# Side-chain swaps in a nanobody against an Enterococcus DUF4828 protein

The starting design is a 112-residue nanobody with no reliably predicted placement on its target, a DUF4828 domain-containing protein from Enterococcus. All structures and outcomes here come from computation, not from experiment.

Target sequence: MRKKIIYVLFAFIATLAGNKVLQHKKKEATNRQLANYFGTWFFTDDMQKKHTLTITNAYDFSLDQQSLETMLVEATPEKLIVRDQYGFYLIVSSKEMTFYDESADTTYLLYK

Starting nanobody: EVQLVESGGGLVQAGGSLRLSCVASGIGSSLDLAAWYRQPPGNERDWVATIGDDNTQYADSVKGRFTVSRDNAKNTLYLQMNSLEPEDTATYYCWDANSKIWGQGTLVTVSS

This is the structural model for those sequences.
């Protein structure tokens, strides 16, 4: 498809002077949106137990104050994806305000 | 079996107000942890607001304009929408986190 051509064209069109200003403004807006992930969140499991999910500015995850060994896969304004030590994905969607735990194959509503 | 029925949608001019209702029914129905979502025409469903025991949360795009509330005696969730903008045009859905049931939606159209 055209993705590689668009990708190369986008990088080529950007000049140093104009590109610096536009990229700085985009980076600041993206960083502000990404900061919305950080902090302590609550979710309720299917047994109606309340849990905590804590996300640091280094994208470290903690469940019920227990640190997880995770590797960052993706961080965009719409979703945050990490992979735990067993290879399962953990996905936070800011668009839906949900937390998906692949090991349990369950999606939870996140709230504060 | 739990059912959720939204109502209160309609056509309103920008700057106007609407109050949406979501009535939960069925054995074991409750709105202890519930949320409003919206789906703009041709777009994916977005989170709007969450109400739990002691707290409410709002998407940045609606903070200060929308208020979620609950009447436990009527098993009803409300969304008061003030200062409506054309960008608020969407089908609004309520969602019960305990039963994971969606309502059928109520259409809100905001004209300029």
């Amino acid at each position: 498809m055209r993705k590689k051509i668009i990708y190369v064209l986008f990088a080529f069109i950007a000049t140093l002077a104009g590109n610096k200003v536009l990229q700085h403004k985009k980076k600041e807006a993206t960083n502000r949106q990404l900061a919305n992930y950080f902090g302590t969140w609550f979710f309720t499991d299917d047994m109606q137990k309340k849990h905590t999910l804590t996300i640091t500015n280094a994208y470290d995850f903690s469940l019920d104050q227990q640190s997880l060994e995770t590797m960052l896969v993706e961080a965009t304004p719409e979703k945050l994806i990490v992979r735990d030590q067993y290879g399962f994905y953990l996905i936070v969607s800011s668009k839906e305000m949900t937390f998906y735990d692949e090991s349990a194959d369950t999606t939870y509503l996140l709230y504060k | 079996e739990v059912q959720l029925v939204e109502s209160g949608g309609g056509l309103v001019q920008a700057g106007g107000s609407l109050r949406l209702s979501c009535v939960a029914s069925g054995i074991g129905s409750s709105l202890d942890l519930a949320a409003w979502y919206r789906q703009p025409p041709g777009n994916e469903r977005d989170w709007v607001a969450t109400i739990g025991d002691d707290n409410t949360q709002y998407a940045d795009s609606v903070k200060g304009r929308f208020t979620v509330s609950r009447d436990n005696a009527k098993n009803t969730l409300y969304l008061q929408m003030n200062s409506l903008e054309p960008e608020d045009t969407a089908t609004y859905y309520c969602w019960d986190a305990n039963s994971k049931i969606w309502g059928q939606g109520t259409l809100v159209t905001v004209s300029s």

Residues are numbered sequentially along each chain, not by an antibody scheme. Each variant is compared with the parent sequence, the best design up to that point.

## Methionine in place of Leu33

Incorporating methionine at this CDR1 position is predicted to reduce affinity. Neither version settles into a dependable pose, so contacts cannot explain the loss. Leucine stays.

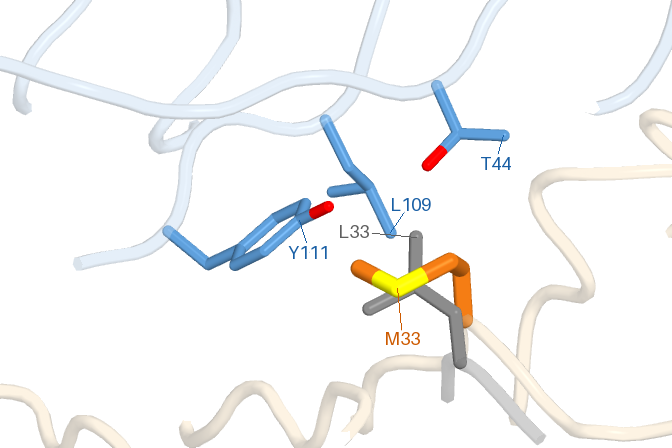
Methionine in place of Leu33 near the target's Thr44, Leu109 and Tyr111, with the old side chain gray, the new one orange and target residues blue. Only one of the repeated predictions is pictured each time, with dashes for its possible hydrogen bonds; the discussion ignores those that don't recur across predictions.

## Lysine in place of Asn98

Swapping lysine into CDR3 is expected to give a stronger binder. A pose now emerges, with Lys98 against the target's Gln48, perhaps because lysine reaches farther than asparagine. Lys98 joins the parent sequence.

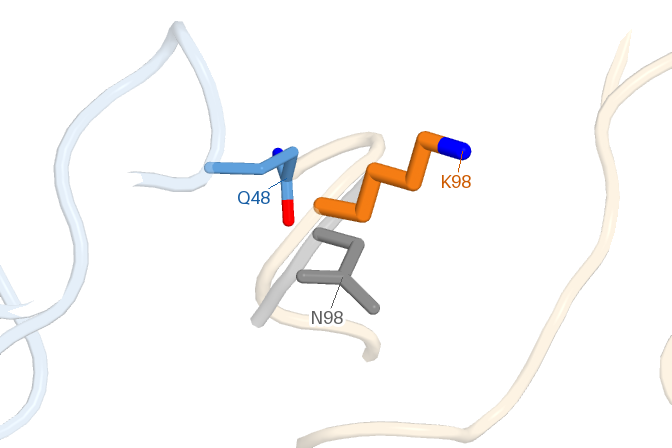
Lysine in place of Asn98, with the target's Gln48.

## Serine in place of Thr50

The computed outcome of this CDR2 swap is strongly negative for binding. Threonine only grazes the target's Leu109 and Tyr111, yet with serine the pose becomes uncertain. Threonine's extra methyl group may help seat the binder, and it stays.

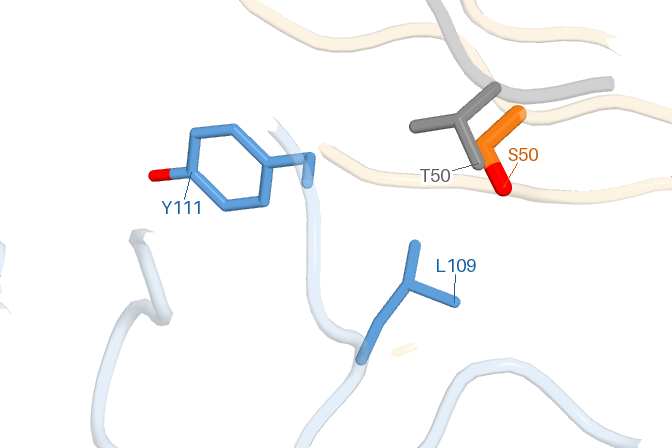
Serine in place of Thr50, with the target's Leu109 and Tyr111.

## Tyrosine in place of Gln57

In this CDR2 variant, the binder's predicted hold is much weaker. Glutamine lies against the target's Tyr111 and Lys112 and hydrogen bonds to the Lys112 backbone. With tyrosine no reliable pose remains, so this parent may depend on those contacts. Glutamine stays.

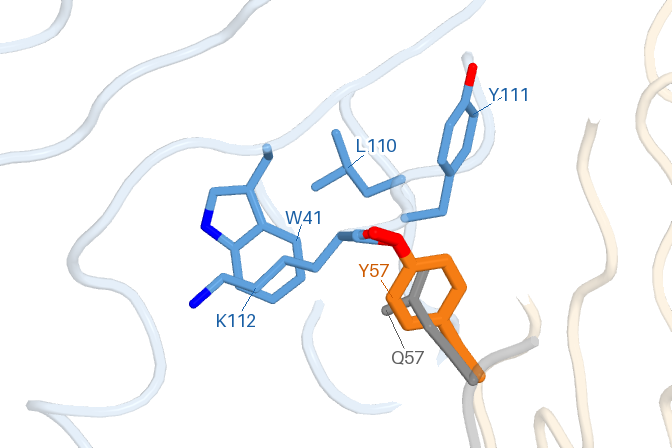
Tyrosine in place of Gln57, with the target's Trp41, Leu110, Tyr111 and Lys112.

## Glutamine in place of Ala97

Incorporating glutamine in CDR3 is predicted to boost affinity. Alanine makes no lasting contact, whereas glutamine hydrogen bonds to the backbone of the target's Leu109. An amide on a long side chain suits the exposed backbone of a strand. Gln97 is carried forward.

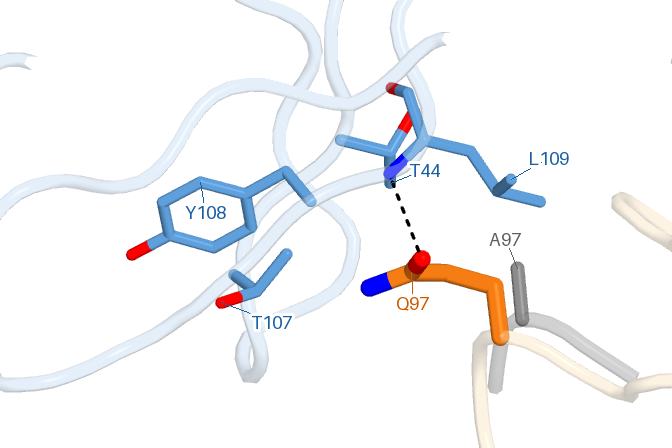
Glutamine in place of Ala97, with the target's Thr44, Thr107, Tyr108 and Leu109.

## Valine in place of Gly52

Swapping valine into CDR2 is expected to strengthen binding. Glycine offers no steady contact, while valine puts a nonpolar surface against the target's Tyr111.

Other contacts rearrange. The binder's Leu33 trades the target's Leu109 and Tyr111 for Thr44. The binder's Thr50 and Glu44 meet Leu109 and Lys95, respectively, and its Lys98 leaves Gln48. The gain may partly reflect this reseating. Val52 is kept.

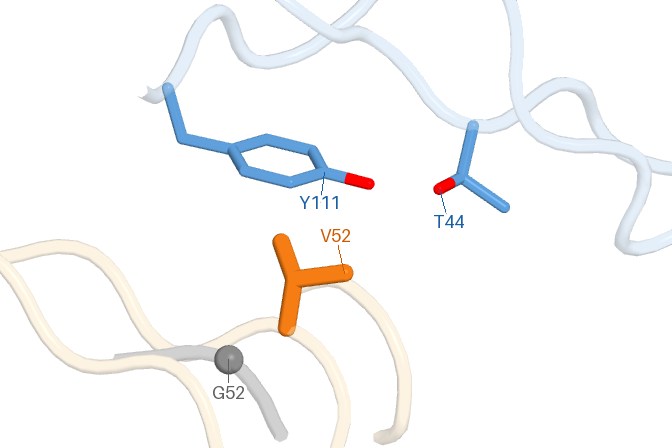
Valine in place of Gly52, with the target's Thr44 and Tyr111.

## Proline in place of Asp32

The computed outcome in CDR1 is essentially flat. Both residues only brush the target's Gln48, so little seems to depend on this side chain here. Aspartate stays.

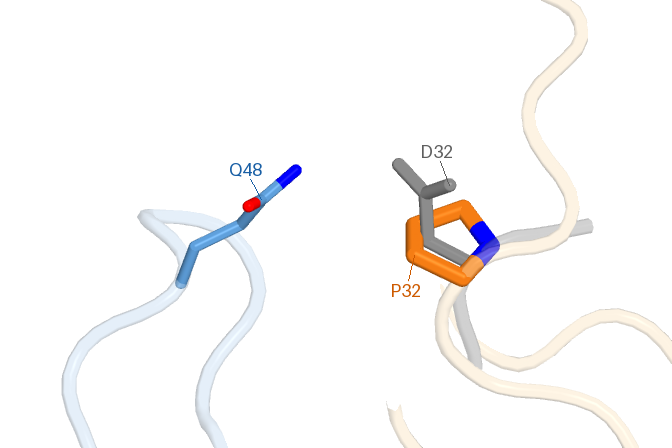
Proline in place of Asp32, with the target's Gln48.

## Aspartate in place of Val52

In this variant, the predicted hold is far weaker. Aspartate still meets the target's Tyr111, but a charged group probably suits that ring poorly. The binder's Thr50 also loses Leu109, and its Gln97 loses a hydrogen bond that the parent makes to the target's Asp46. Valine stays.

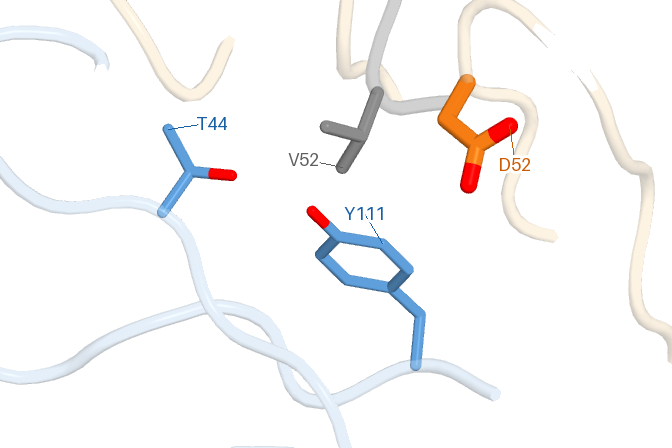
Aspartate in place of Val52, with the target's Thr44 and Tyr111.

## Asparagine in place of Gln97

Incorporating asparagine is predicted to leave affinity about the same. In this parent, glutamine hydrogen bonds to the target's Asp46 and the backbones of Thr44 and Leu109, and rests on Tyr108. The shorter asparagine merely leans on Leu109. New contacts, such as the binder's Asp46 with the target's Lys95, may compensate. Glutamine stays.

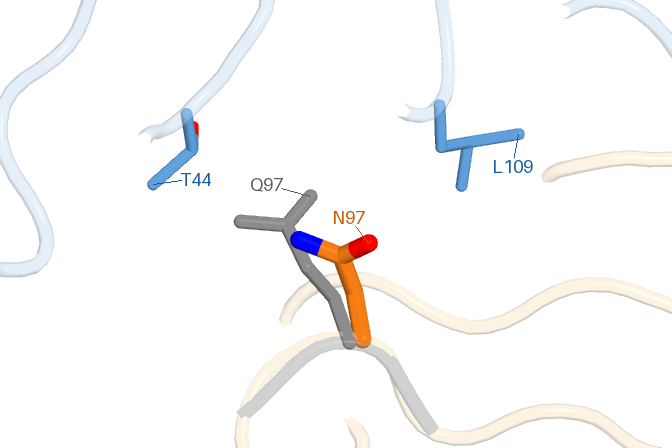
Asparagine in place of Gln97, with the target's Thr44 and Leu109 and the old binder overlaid on the new pose.

## Glutamine in place of Ala35

Swapping glutamine into CDR1 is expected to give a much weaker binder. Alanine's methyl group sits against the target's Leu109, and with glutamine the pose is no longer dependable. A longer, polar side chain probably fits this nonpolar spot badly. Alanine stays.

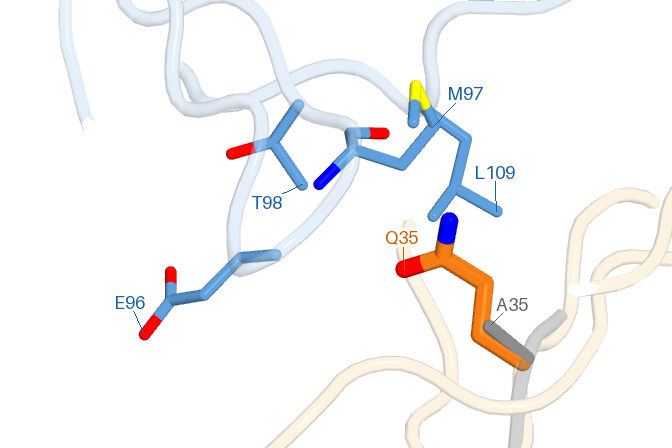
Glutamine in place of Ala35, overlaid on the earlier pose, with the target's Glu96, Met97, Thr98 and Leu109.

## Tyrosine in place of Leu33

The computed effect on binding is about neutral. Both side chains rest on the target's Thr44. The binder's Val52 and Gln97 gain packing with Leu109, and its Asn55 with Tyr111, but Gln97 loses its bond to the target's Asp46. These changes may cancel. Leucine stays.

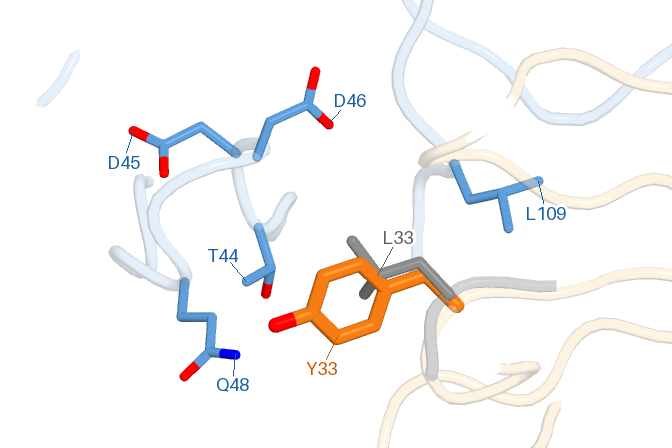
Tyrosine in place of Leu33, with the target's Thr44, Asp45, Asp46, Gln48 and Leu109.

## Tryptophan in place of Gln57

In this variant, the predicted hold is roughly unchanged. Tryptophan keeps contact with the target's Tyr111 but gives up Lys112, including the backbone hydrogen bond. Its broad ring may make up the difference. Glutamine stays.

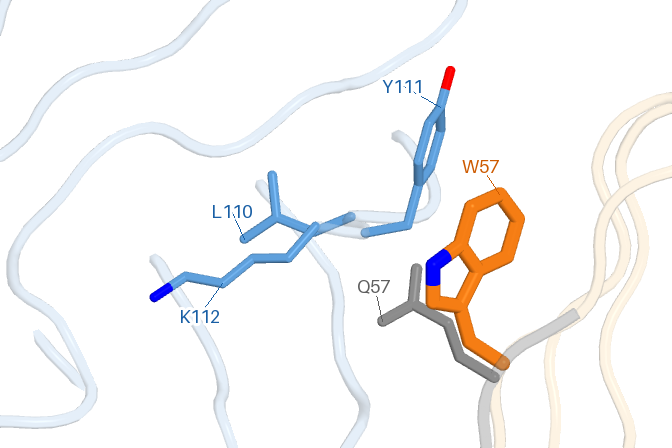
Tryptophan in place of Gln57, with the target's Leu110, Tyr111 and Lys112.

## Phenylalanine in place of Val52

Incorporating phenylalanine is predicted to reduce affinity. The ring reaches the target's Lys112 as well as Tyr111, but the binder's Thr50 loses Leu109 and its Gln97 loses the bond to the target's Thr44 backbone. Extra bulk seems to disturb the surrounding fit. Valine stays.

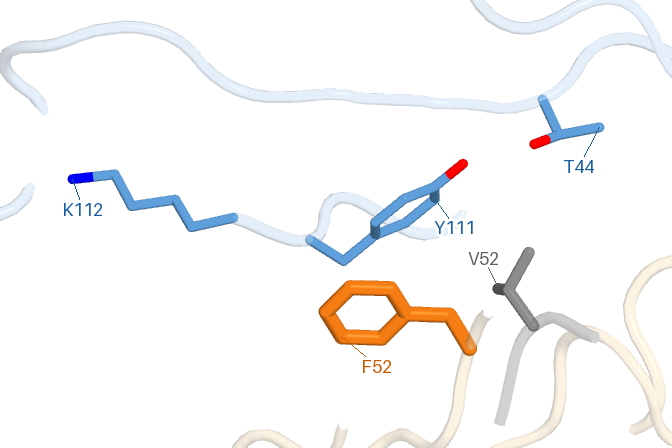
Phenylalanine in place of Val52, with the target's Thr44, Tyr111 and Lys112.

## Isoleucine in place of Val52

Swapping in isoleucine is expected to weaken binding. It still touches the target's Tyr111, but the binder's Thr50 again loses Leu109, and its Gln97 loses the bond to the target's Asp46. Even one added carbon appears to be too much. Valine stays.

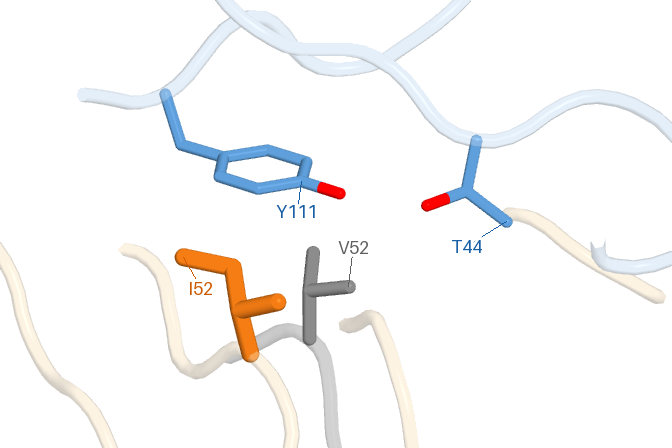
Isoleucine in place of Val52, with the target's Thr44 and Tyr111.

## Serine in place of Ala35

The computed outcome is sharply negative for binding. Serine only skims the target's Leu109, and the binder's Thr50 loses that residue too. Since serine is small, its polarity is a likelier cause than its size. Alanine stays.

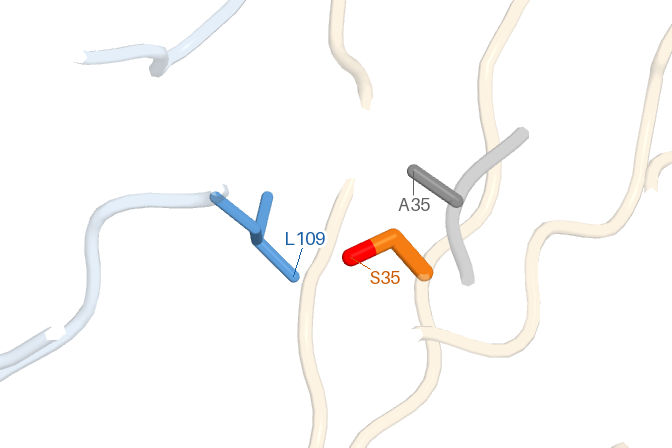
Serine in place of Ala35, with the target's Leu109.

## Tyrosine in place of Ala35

In this variant, the predicted hold is weaker. Tyrosine keeps contact with the target's Leu109 and hydrogen bonds to the Leu110 backbone, but the pose shifts. The binder's Thr50 leaves Leu109, and its Glu44 comes near the target's Glu96, pairing like charges. Accommodating the ring apparently costs more than the bond returns. Alanine stays.

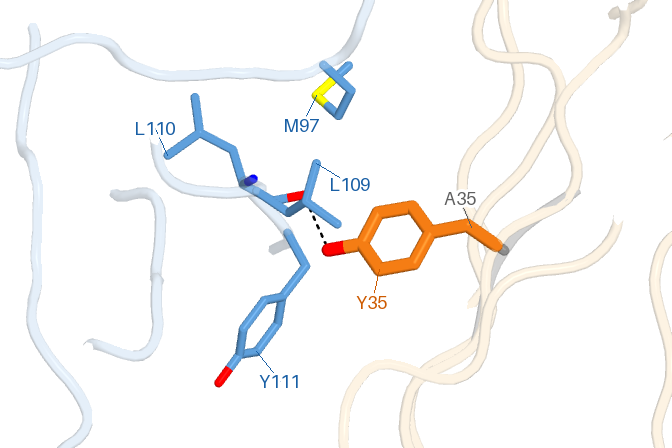
Tyrosine in place of Ala35, with the target's Met97, Leu109, Leu110 and Tyr111 and the old binder overlaid on the new pose.

## Asparagine in place of Lys100

Incorporating asparagine in CDR3 is predicted to boost affinity. Lysine forms a salt bridge with the target's Asp46 and a hydrogen bond to the Thr107 backbone, whereas asparagine makes no persistent contact. The benefit may be indirect: the binder's Asp32 now hydrogen bonds to Gln48, and its Lys98 settles against the target's Asp46. Asn100 is carried forward.

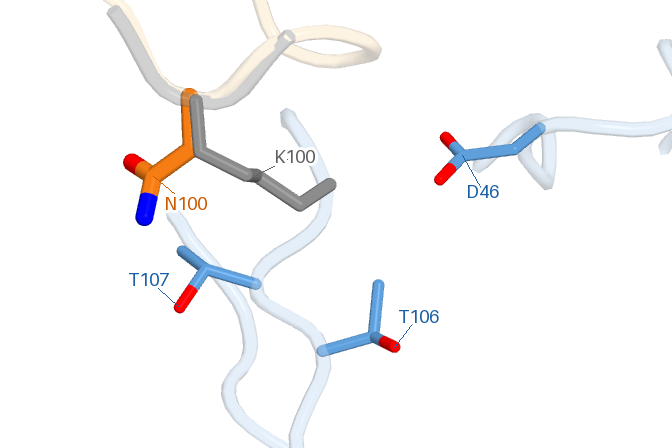
Asparagine in place of Lys100, with the target's Asp46, Thr106 and Thr107.

## Tyrosine in place of Gln57

Swapping tyrosine into the present parent is expected to give an about equally good binder. Like tryptophan, it keeps the target's Tyr111 and loses Lys112. The same swap was very costly earlier, which suggests that the interface now relies less on Gln57. Glutamine stays.

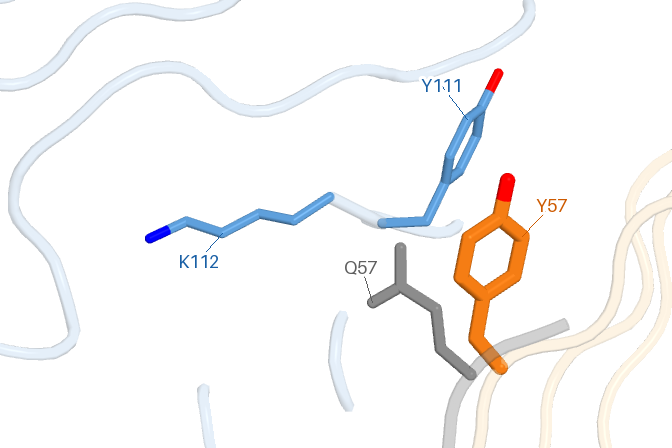
Tyrosine in place of Gln57, with the target's Tyr111 and Lys112.

## The final design

The best design combines Val52, Gln97, Lys98 and Asn100. It is predicted to bind far better than the starting design, with a confidently modelled interface.

Final nanobody: EVQLVESGGGLVQAGGSLRLSCVASGIGSSLDLAAWYRQPPGNERDWVATIVDDNTQYADSVKGRFTVSRDNAKNTLYLQMNSLEPEDTATYYCWDQKSNIWGQGTLVTVSS

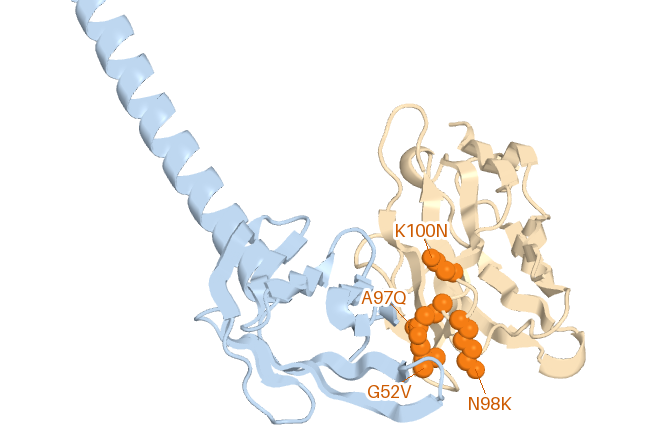
The final complex, with the target pale blue, the binder pale orange and side chains that differ from the start as orange spheres.

## What the target wants

The predictions favor close packing around the target's Leu109 and Tyr111. The binder's Ala35, Thr50, Val52 and Trp95 meet Leu109, while Val52 and Gln57 meet Tyr111. Preferences here are narrow: alanine at 35, threonine over serine at 50, and compact, nonpolar valine at 52.

Beside this patch, they favor long polar side chains in CDR3. Gln97 bonds to the target's strand backbones and Asp46, although asparagine does about as well, and Lys98 rests against Asp46 and Gln48. At binder position 100, asparagine is preferred despite the lost salt bridge.

The framework also contributes, though no swap tests it. The binder's Tyr37, Glu44, Asp46 and Trp47 engage the target's Lys95 to Met97, with a salt bridge between the binder's Asp46 and Lys95.

Once the pose is established, binder position 32 tolerates proline, 33 tolerates tyrosine and 57 tolerates aromatic rings, all without predicted gain. The predictions argue against polar or bulky residues at 35, charge or added bulk at 52, and new contacts that come at the expense of the packing on Leu109.